Refining a nanobody against a ribbon-helix-helix domain protein from Nisaea

The target is a ribbon-helix-helix domain-containing protein from a Nisaea species, and the binder is a nanobody, a single antibody domain that reaches its target mainly through three loops, CDR1 to CDR3. The site poses a problem of mixed charge. Acidic and basic side chains sit close together on helices and loops, beside a small greasy patch. A binder must set positive groups against the acids without crowding the target's own arginines, and still find something nonpolar to rest on.

Target sequence: MPQMQSRDRSRKNVFVGPRRTSVSLEIQVWDALDDVCFREEVTLDEICSDINRRRLSSSMSSSLRMFLLIYYRYMAEVLQRQRRTRPSGLAQRRQTLFPSAYDVALDRFAAEQRAHLDKA

Starting nanobody: QVQLVESGGGLVQVGGSLRLSCVVSGSLFSLKRVGWYRQAPGKRREMVADIYRDGITLYAGSVKGRFTISRDNAKKTSYLQMNNVKPEDTGVYYCRLGVGSYYWGQGTQVTVSS

Here is the predicted structure of the unmutated complex.
Amino acid sequence: MPQMQSRDRSRKNVFVGPRRTSVSLEIQVWDALDDVCFREEVTLDEICSDINRRRLSSSMSSSLRMFLLIYYRYMAEVLQRQRRTRPSGLAQRRQTLFPSAYDVALDRFAAEQRAHLDKA
Amino acid sequence: QVQLVESGGGLVQVGGSLRLSCVVSGSLFSLKRVGWYRQAPGKRREMVADIYRDGITLYAGSVKGRFTISRDNAKKTSYLQMNNVKPEDTGVYYCRLGVGSYYWGQGTQVTVSS
């Protein structure tokens, strides 16, 4: 009877504001967060703090997954609009640079958190 | 605490040039990307240029080829060289340090006259 699941997760300690906390996420989610860190020049602790300041009732893990979904959906929107222009040569080395994508995703996440307020 | 001070604004004629500076206090300058934004009266603040720690730059389409952003980590200063300015470049120019939990300067007025 093979083990087919659940060992894809990893636990990391992060700072949320001044507090240290433990977050468990799928490896693919950690990989996506690392990509955001590289692309946006932020640290994992900064992402977690930015999300914590904006989340209301959602858990940290749920909030991080939701933020990533919003972020990558926004990037897809931007790519569809960018077919006529290309970034400068050095910008291509970061795969694709998306001005304001981090801030837009944080704002949309905050708006979705407010939309969930009525459930509580 | 982090303070950003923009300078170099003023009156400039159409087609002219102006160089803006943003001096940042504290140690965070070299750790974060720097952006320049502008706001005309009655409009939203819009991105003009962005420069990453490794020197990669991005520009709004309306200024590409005319404006150049740079940074000097030793002086904790970012520059915005504005060439061939147009009337639509008029506004208050702000520097920004970082994203998400970012810091703004006080702004410097640029007025382009014909």
């Amino acid at each position: 009877m093979p083990q087919m699941q659940s060992r894809d997760r990893s636990r990391k300690n992060v700072f949320v504001g001044p507090r240290r906390t433990s977050v468990s996420l799928e490896i693919q989610v950690w990989d996506a967060l690392d990509d955001v860190c590289f692309r946006e020049e932020v640290t994992l602790d900064e992402i977690c703090s930015d999300i914590n300041r904006r989340r209301l009732s959602s858990s940290m893990s749920s909030s991080l997954r939701m933020f990533l979904l919003i972020y990558y959906r926004y990037m897809a929107e931007v790519l569809q609009r960018q077919r006529r222009t290309r970034p400068s040569g050095l910008a291509q080395r970061r795969q694709t640079l998306f001005p304001s994508a981090y801030d837009v995703a944080l704002d949309r996440f905050a708006a979705e958190q407010r939309a969930h307020l009525d459930k509580a | 605490q982090v303070q950003l001070v923009e300078s170099g604004g003023g009156l400039v004629q159409v087609g002219g040039s102006l160089r803006l500076s943003c001096v940042v206090s504290g140690s965070l300058f070299s750790l974060k990307r720097v952006g320049w934004y502008r706001q005309a009266p009655g409009k939203r603040r819009e991105m003009v240029a962005d420069i990453y720690r490794d020197g990669i730059t991005l520009y709004a389409g309306s200024v590409k080829g005319r404006f150049t952003i740079s940074r000097d980590n030793a002086k904790k200063t970012s520059y915005l060289q504005m060439n061939n300015v147009k009337p639509e470049d008029t506004g208050v120019y702000y520097c920004r340090l970082g994203v998400g939990s970012y810091y703004w300067g006080q702004g410097t007025q640029v007025t382009v006259s014909s």

Numbering runs sequentially along each chain as shown, not by an antibody scheme, so the same number can occur in both.

In the starting model, the binder's CDR1 paired Lys32 with target Glu46 and Arg33 with target Glu40. In CDR2, Tyr52 and Arg53 lay on target Glu41, and Leu58 on target Leu97 and Pro99. In CDR3, Arg96 formed a salt bridge with target Asp103, Val99 packed on target Tyr102, and Ser101 hydrogen-bonded to target Asp50 and Arg53.

All structures and effects here are computed, not measured: each effect comes from comparing a prediction model's interface scores for the two designs. Each round altered the reference, the best design so far.

Round 1. Against the reference, Leu31→Lys was predicted to lose on binding, by a wide margin, so the reference stood. Leu31, in CDR1, had no steady contact with the target, and the model settled on no reliable arrangement for the Lys31 variant. The old contacts therefore offer no explanation for so large a loss.

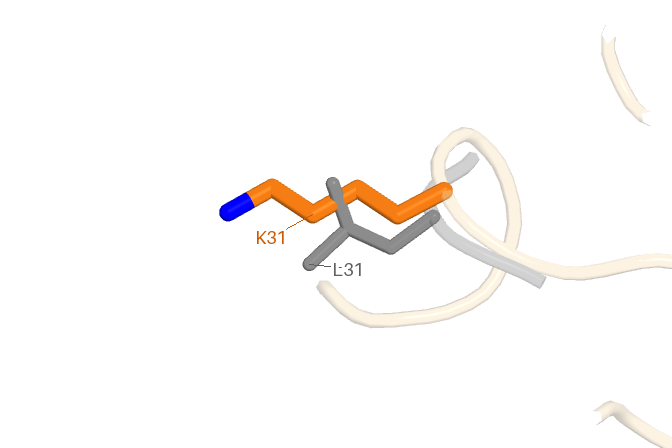
Leu31→Lys, with the old side chain gray and the new one orange; target residues are blue in these views, but none is close enough to be drawn here. In every panel, a dashed line is a polar contact in that particular model; some don't hold up in repeat predictions, and the text doesn't count them.

Round 2. Under Lys32→Arg/Tyr52→Lys/Tyr59→Glu, the interface was predicted to become much weaker, and the reference was kept. Lys32 had bridged to target Glu46 and Tyr52 had lain against target Glu41, while Tyr59 had no steady contact. The variant's placement was too uncertain to read. One possible reason is the loss of Tyr52's broad aromatic surface, but three mutations came together and none can be singled out.

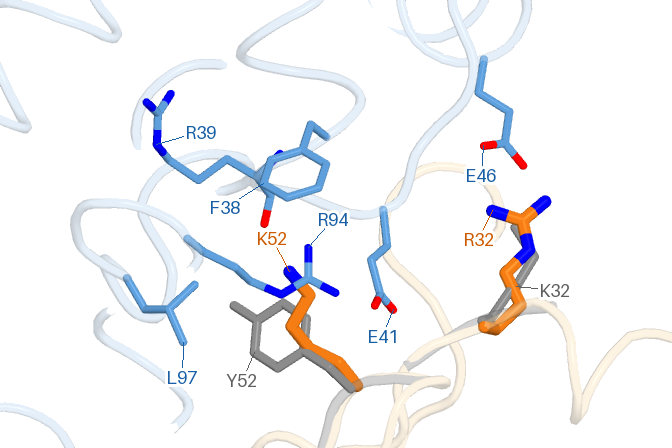
Lys32→Arg and Tyr52→Lys, with target Phe38, Arg39, Glu41, Glu46, Arg94 and Leu97.

Round 3. What Tyr52→Ser/Val99→Gly/Ser101→Thr produced, where the target is concerned, was weaker predicted binding, and the reference did not change. Tyr52 had covered target Glu41, Val99 had packed on target Tyr102, and Ser101 had hydrogen-bonded to target Asp50 and Arg53. No dependable pose emerged for the variant. Serine and glycine are much smaller than the residues they replaced, so lost packing may have contributed, though the three effects cannot be separated.

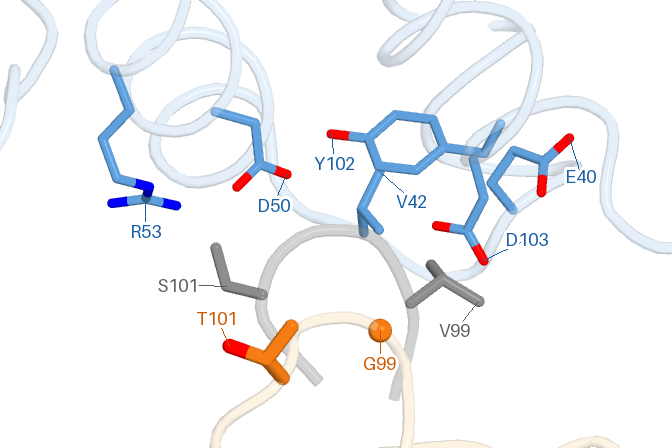
Val99→Gly and Ser101→Thr, with target Glu40, Val42, Asp50, Arg53, Tyr102 and Asp103.

Round 4. Against the reference, Tyr52→Lys was predicted to lose on binding, and heavily; it was not carried forward. This tested one of round 2's mutations alone. Tyr52 had rested on target Glu41, and the contacts of Lys52 could not be determined with confidence. Lysine's positive charge ought to suit a glutamate, so charge alone does not account for the result; the loss of tyrosine's flat ring may have mattered more in this design.

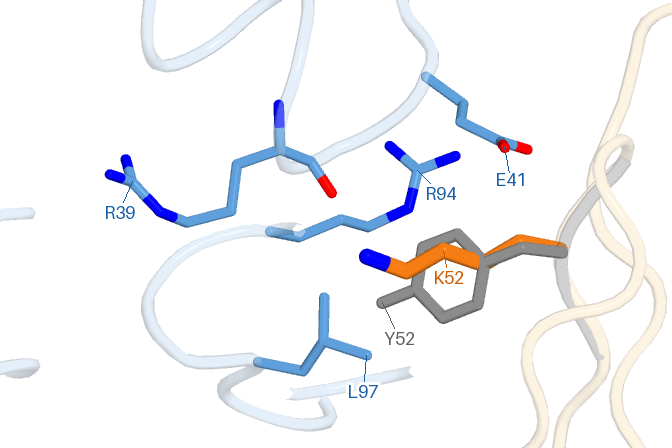
Tyr52→Lys, with target Arg39, Glu41, Arg94 and Leu97.

Round 5. Under Arg96→Met, the interface was predicted to become much weaker, so the reference remained. Arg96, in CDR3, had formed a salt bridge with target Asp103. Methionine is uncharged and cannot replace that bond, which is the likely reason for the loss, although the variant's own pose was unclear.

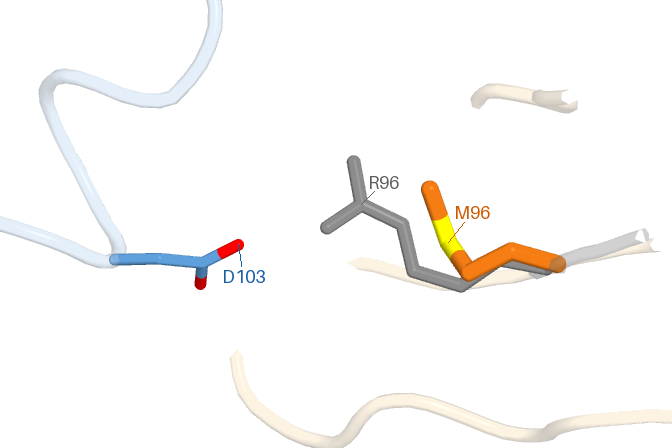
Arg96→Met, with target Asp103.

Round 6. What Tyr102→Ser produced, where the target is concerned, was tighter predicted binding, and Ser102 entered the reference. The binder's Tyr102, late in CDR3, had only grazed target Asp103, and Ser102 made no steady contact at all. Leu58 also stopped packing on target Leu97. The contacts thus shrank while the prediction improved, and they do not explain why.

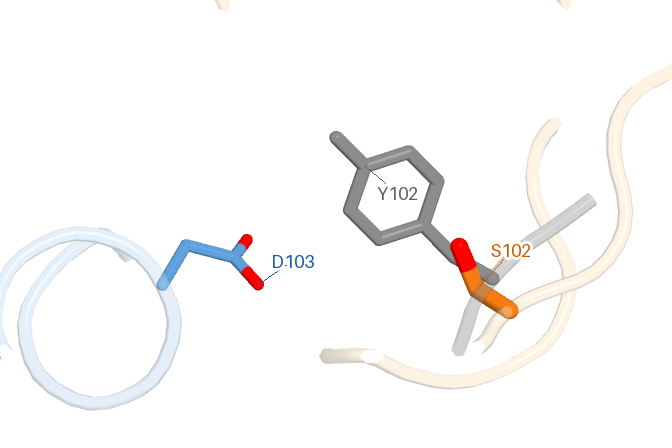
Tyr102→Ser, with target Asp103.

Round 7. Against the reference, Lys32→Arg was predicted to win on binding, and Arg32 was carried forward. Lys32 had held a salt bridge with target Glu46. Arg32 kept it and added a side-chain hydrogen bond to the backbone of target Glu41. Arginine's larger, multi-nitrogen head group probably allowed it to serve both partners at once.

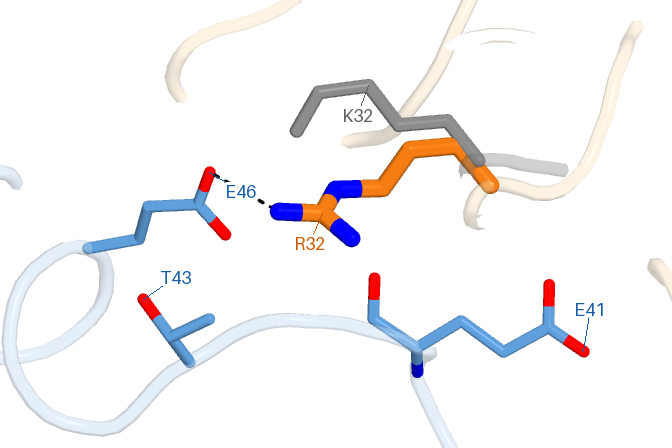
Lys32→Arg, with target Glu41, Thr43 and Glu46.

Round 8. Under Arg33→Asn, the interface was predicted to become much weaker, and the reference was unchanged. Arg33, in CDR1, had made a salt bridge with target Glu40 and a side-chain hydrogen bond to the backbone of target Pro99, while its own backbone bonded to target Glu41. No trustworthy contacts could be assigned to Asn33. Asparagine is shorter and carries no charge, so losing the bridge to Glu40 is the likeliest cause.

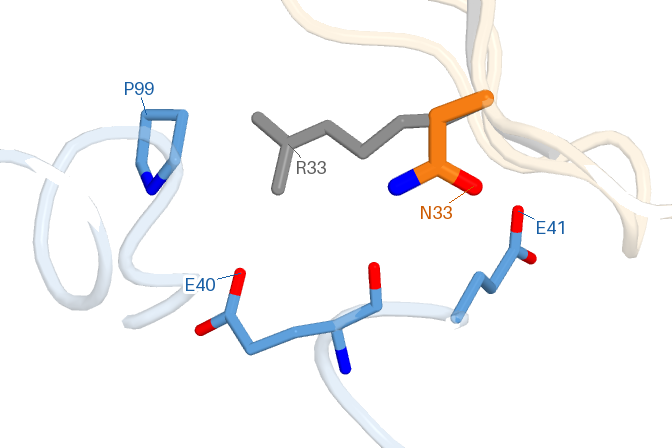
Arg33→Asn, with target Glu40, Glu41 and Pro99.

Round 9. What Leu31→Lys produced, where the target is concerned, was essentially unaltered predicted binding, so the reference was left as it was. This repeated round 1's mutation in a design that now had Arg32 and Ser102. Both Leu31 and Lys31 only skimmed target Glu41, which may be why the swap mattered little. Why it had cost so much in the starting design remains unexplained.

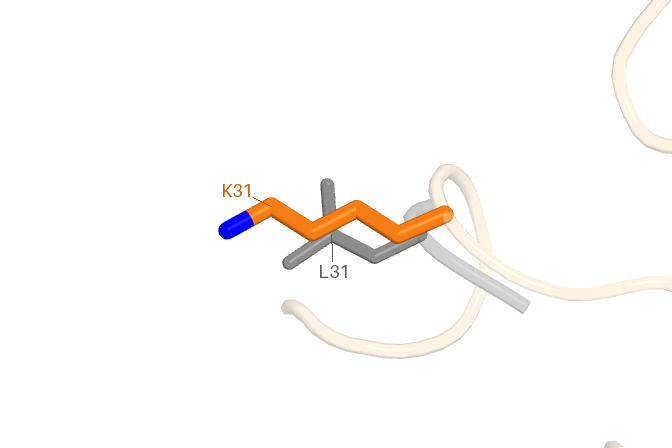
Leu31→Lys in the updated reference, with no target residue close enough to be drawn.

Round 10. Against the reference, Asp50→Glu/Tyr52→Lys/Leu58→Gly was predicted to win on binding, and all three CDR2 mutations were carried forward. Lys52 lay on target Glu41, as Tyr52 had. The binder's residue 50 shifted its slight touch from target Pro99 to Leu97, while Leu58's packing on Pro99 gave way to a faint contact between Gly58 and Leu97. Elsewhere, Arg33's side chain exchanged a bond to the backbone of Pro99 for one to the backbone of Arg39, and the binder's Lys64 came to pack on target Arg94. Lys52's charge suits Glu41, but Tyr52→Lys had failed alone in the starting design, so any benefit may depend on its companions or on the earlier changes.

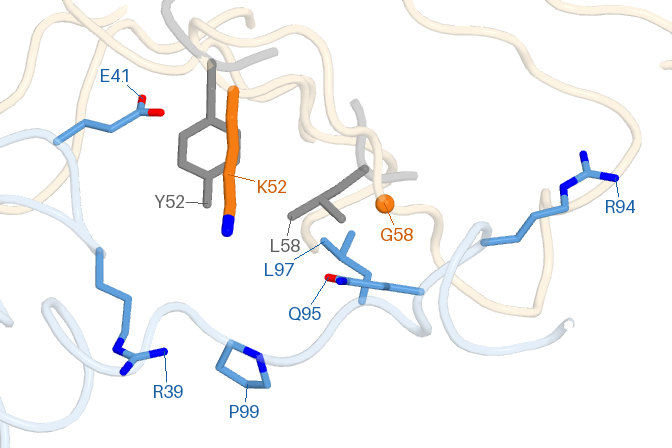
Tyr52→Lys and Leu58→Gly, with target Arg39, Glu41, Arg94, Gln95, Leu97 and Pro99.

Round 11. Under Lys52→Arg/Arg96→Gly/Val99→Ile, the interface was predicted to become much weaker, and the reference held. Lys52 had lain on target Glu41, Arg96 had bridged to target Asp103, and Val99 had packed on target Tyr102. The variant gave no reliable pose. Glycine has no side chain with which to pair with Asp103, a plausible main cause given round 5, though the other two mutations were not isolated.

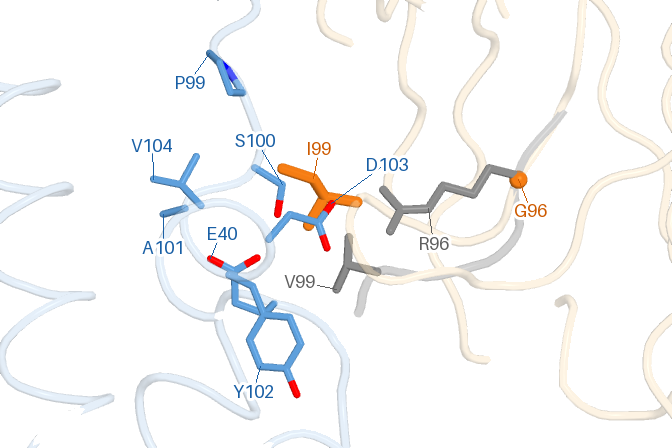
Arg96→Gly and Val99→Ile, with target Glu40, Pro99, Ser100, Ala101, Tyr102, Asp103 and Val104.

Round 12. What Leu31→Ser/Arg32→Tyr/Thr57→Lys produced, where the target is concerned, was much weaker predicted binding, so none was kept. Tyr32 retained only a hydrogen bond to target Glu46, in place of Arg32's salt bridge and its bond to the backbone of Glu41. Ser31 lost the light touch on Glu41, and Lys57 just reached target Arg94 and Gln95. Arg33 also lost its bonds to Arg39 and Glu41, and Lys64 its packing on Arg94. The missing positive charge at position 32 is a reasonable suspect, but the mutations came as a set.

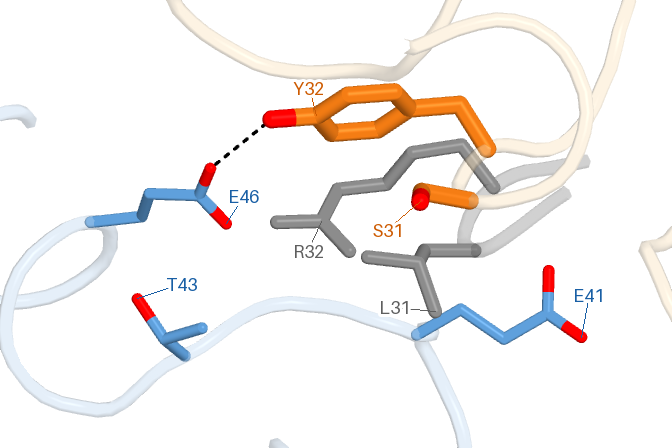
Leu31→Ser and Arg32→Tyr, with target Glu41, Thr43 and Glu46.

Round 13. Against the reference, Gly58→Ser was predicted to lose on binding, and Gly58 stayed. Gly58, in CDR2, had only brushed target Leu97, whereas Ser58 packed on it. The extra contact brought no predicted gain. Serine's polar hydroxyl is a poor match for leucine, which may be part of the reason.

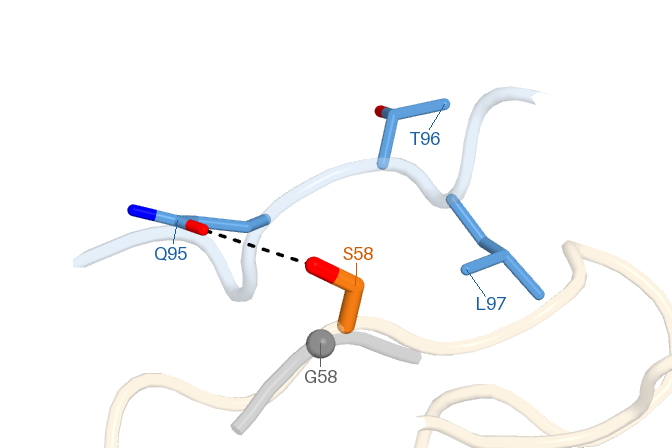
Gly58→Ser, with target Gln95, Thr96 and Leu97.

Round 14. Under Arg96→Lys, the interface was predicted to become much weaker, and Arg96 was retained. Lys96 still formed the salt bridge with target Asp103, so charge alone was evidently not enough. Arginine's broader head group can form more hydrogen bonds than lysine's single amine, and that difference may be what counted.

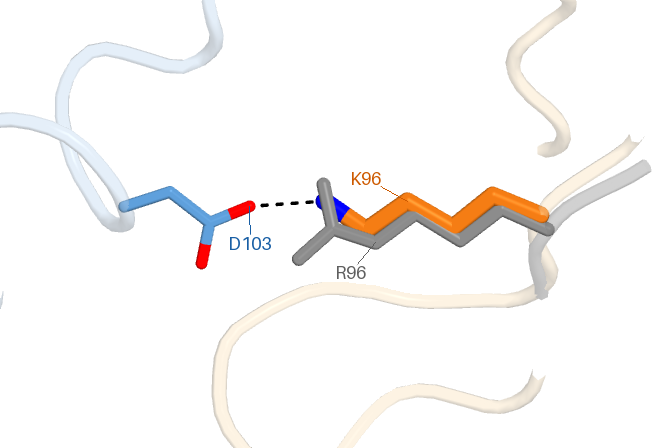
Arg96→Lys, with target Asp103.

Round 15. What Val99→His produced, where the target is concerned, was much weaker predicted binding, and the reference kept Val99. This CDR3 valine had packed on target Tyr102; the pose of His99 could not be pinned down. Histidine is bulkier and more polar, so it probably suited a spot filled by a compact, nonpolar side chain less well.

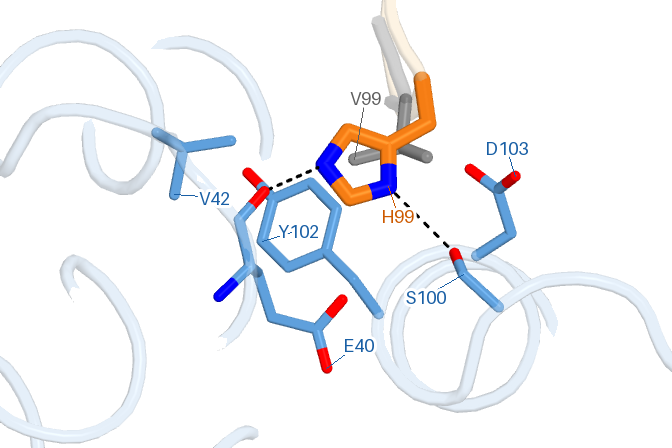
Val99→His, with target Glu40, Val42, Ser100, Tyr102 and Asp103.

Round 16. Against the reference, Arg32→Lys/Lys52→Tyr/Gly58→Leu was predicted to lose on binding, and the reference stood. These mutations restored three starting residues. Lys32 kept the bridge to target Glu46 but not the bond to the backbone of Glu41, Tyr52 still lay on Glu41, and Leu58 packed on target Leu97 and Pro99. The binder shifted, Arg33 lost its bond to the backbone of Arg39, and Lys64 left Arg94. The added greasy contact apparently did not make up for the lost polar ones, though the three mutations cannot be ranked.

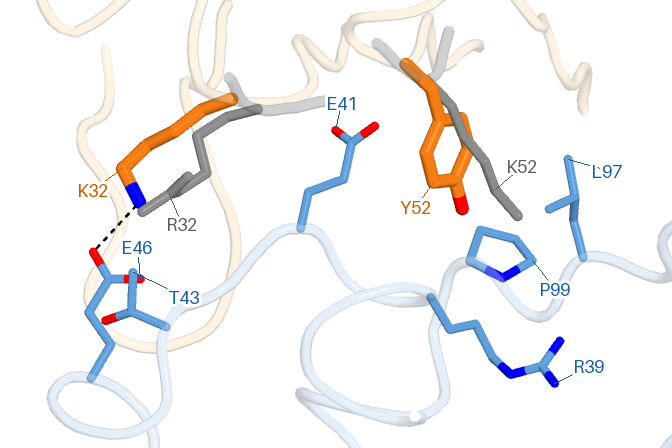
Arg32→Lys and Lys52→Tyr, with target Arg39, Glu41, Thr43, Glu46, Leu97 and Pro99.

Round 17. Under Leu31→Glu/Arg32→Lys/Lys52→Tyr, the interface was predicted to become much weaker, and nothing was carried forward. Lys32 and Tyr52 made the same contacts as in round 16, the binder again shifted, and the same Arg33 and Lys64 contacts disappeared. Glu31 had no steady contact. Its negative charge in a region facing target Glu41 and Glu46 may have added to the harm, but it was not tested alone.

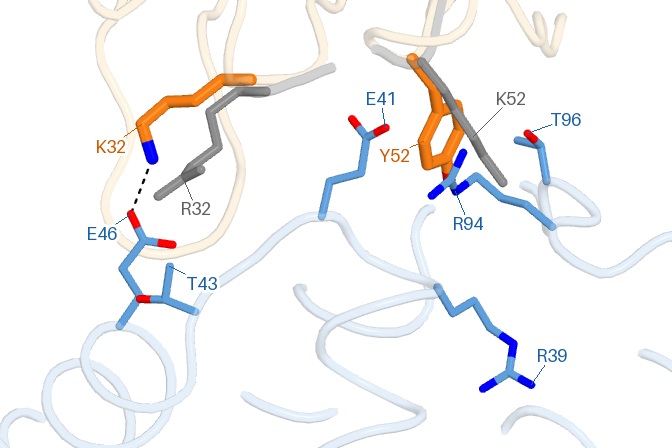
Arg32→Lys and Lys52→Tyr, with target Arg39, Glu41, Thr43, Glu46, Arg94 and Thr96.

Round 18. What Arg53→Tyr/Thr57→Leu/Arg96→Tyr produced, where the target is concerned, was much weaker predicted binding, so the reference persisted. The binder's Arg53 had packed on target Glu41 and bonded to it through its backbone, Thr57 had no steady contact, and Arg96 had bridged to target Asp103. The variant's pose was unresolved. Two positive charges facing acidic residues were removed, which probably hurt, but their shares are unknown.

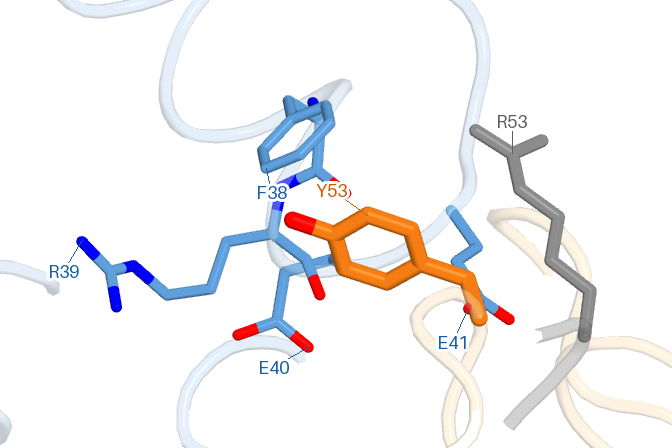
Arg53→Tyr, with target Phe38, Arg39, Glu40 and Glu41.

Round 19. Against the reference, Gly58→Arg/Tyr59→Phe/Gly100→Ala was predicted to lose on binding, by a large margin, and the reference was unchanged. Gly58 had brushed target Leu97, Tyr59 had lightly touched Gln95, Thr96 and Leu97, and Gly100 had bonded through its backbone to target Asp103. No firm pose was available for the variant. Bulk added at two glycines may have disturbed a close fit, but the mutations were not separated.

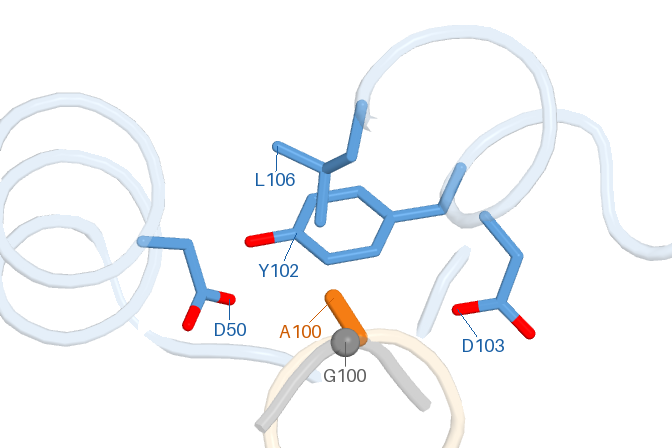
Gly100→Ala, with target Asp50, Tyr102, Asp103 and Leu106.

The best design overall was the reference left standing after round 19. It differs from the start by Lys32→Arg, Asp50→Glu, Tyr52→Lys, Leu58→Gly and Tyr102→Ser, and is predicted to bind far better than the start, with moderate confidence in its modelled interface.

Final design: QVQLVESGGGLVQVGGSLRLSCVVSGSLFSLRRVGWYRQAPGKRREMVAEIKRDGITGYAGSVKGRFTISRDNAKKTSYLQMNNVKPEDTGVYYCRLGVGSSYWGQGTQVTVSS

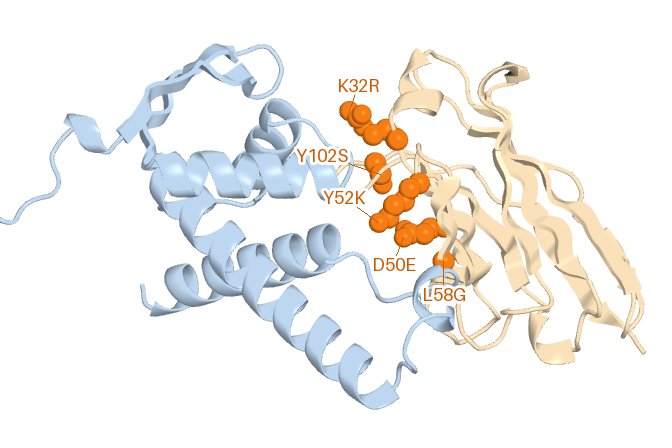
The whole final complex, target pale blue and binder pale orange, with the side chains that differ from the start as orange spheres.

What this target wants from a binder

The predictions favor arginines set against the target's acids. Arg96 is the clearest case: methionine and even lysine, each tried alone, were predicted to cost a great deal opposite Asp103. Arg33, facing Glu40, did not tolerate asparagine. At position 32, arginine was favored over lysine in the one direct comparison, reaching both Glu46 and the backbone of Glu41.

Position 99 favors a small nonpolar side chain against target Tyr102. Histidine alone did badly there; glycine and isoleucine appeared only in losing sets, so they say less. Gly100 and Ser101 contribute hydrogen bonds to Asp103 and to Asp50 and Arg53, and are best left alone until tested singly. The same caution applies to the binder's Arg53 on Glu41.

CDR2 depends on context. Lys52 was favored alongside Glu50 and Gly58 but not alone in the starting design, and the credit within that trio is unassigned. At position 58, glycine was favored over serine, even though serine made more contact. Position 31 has little contact, and its response to lysine changed with the background.

What to avoid, then, is removing positive charge opposite Glu40, Glu46 or Asp103, assuming that lysine can stand in for arginine, or counting added contact as added affinity. Whether any of these designs truly binds remains to be tested.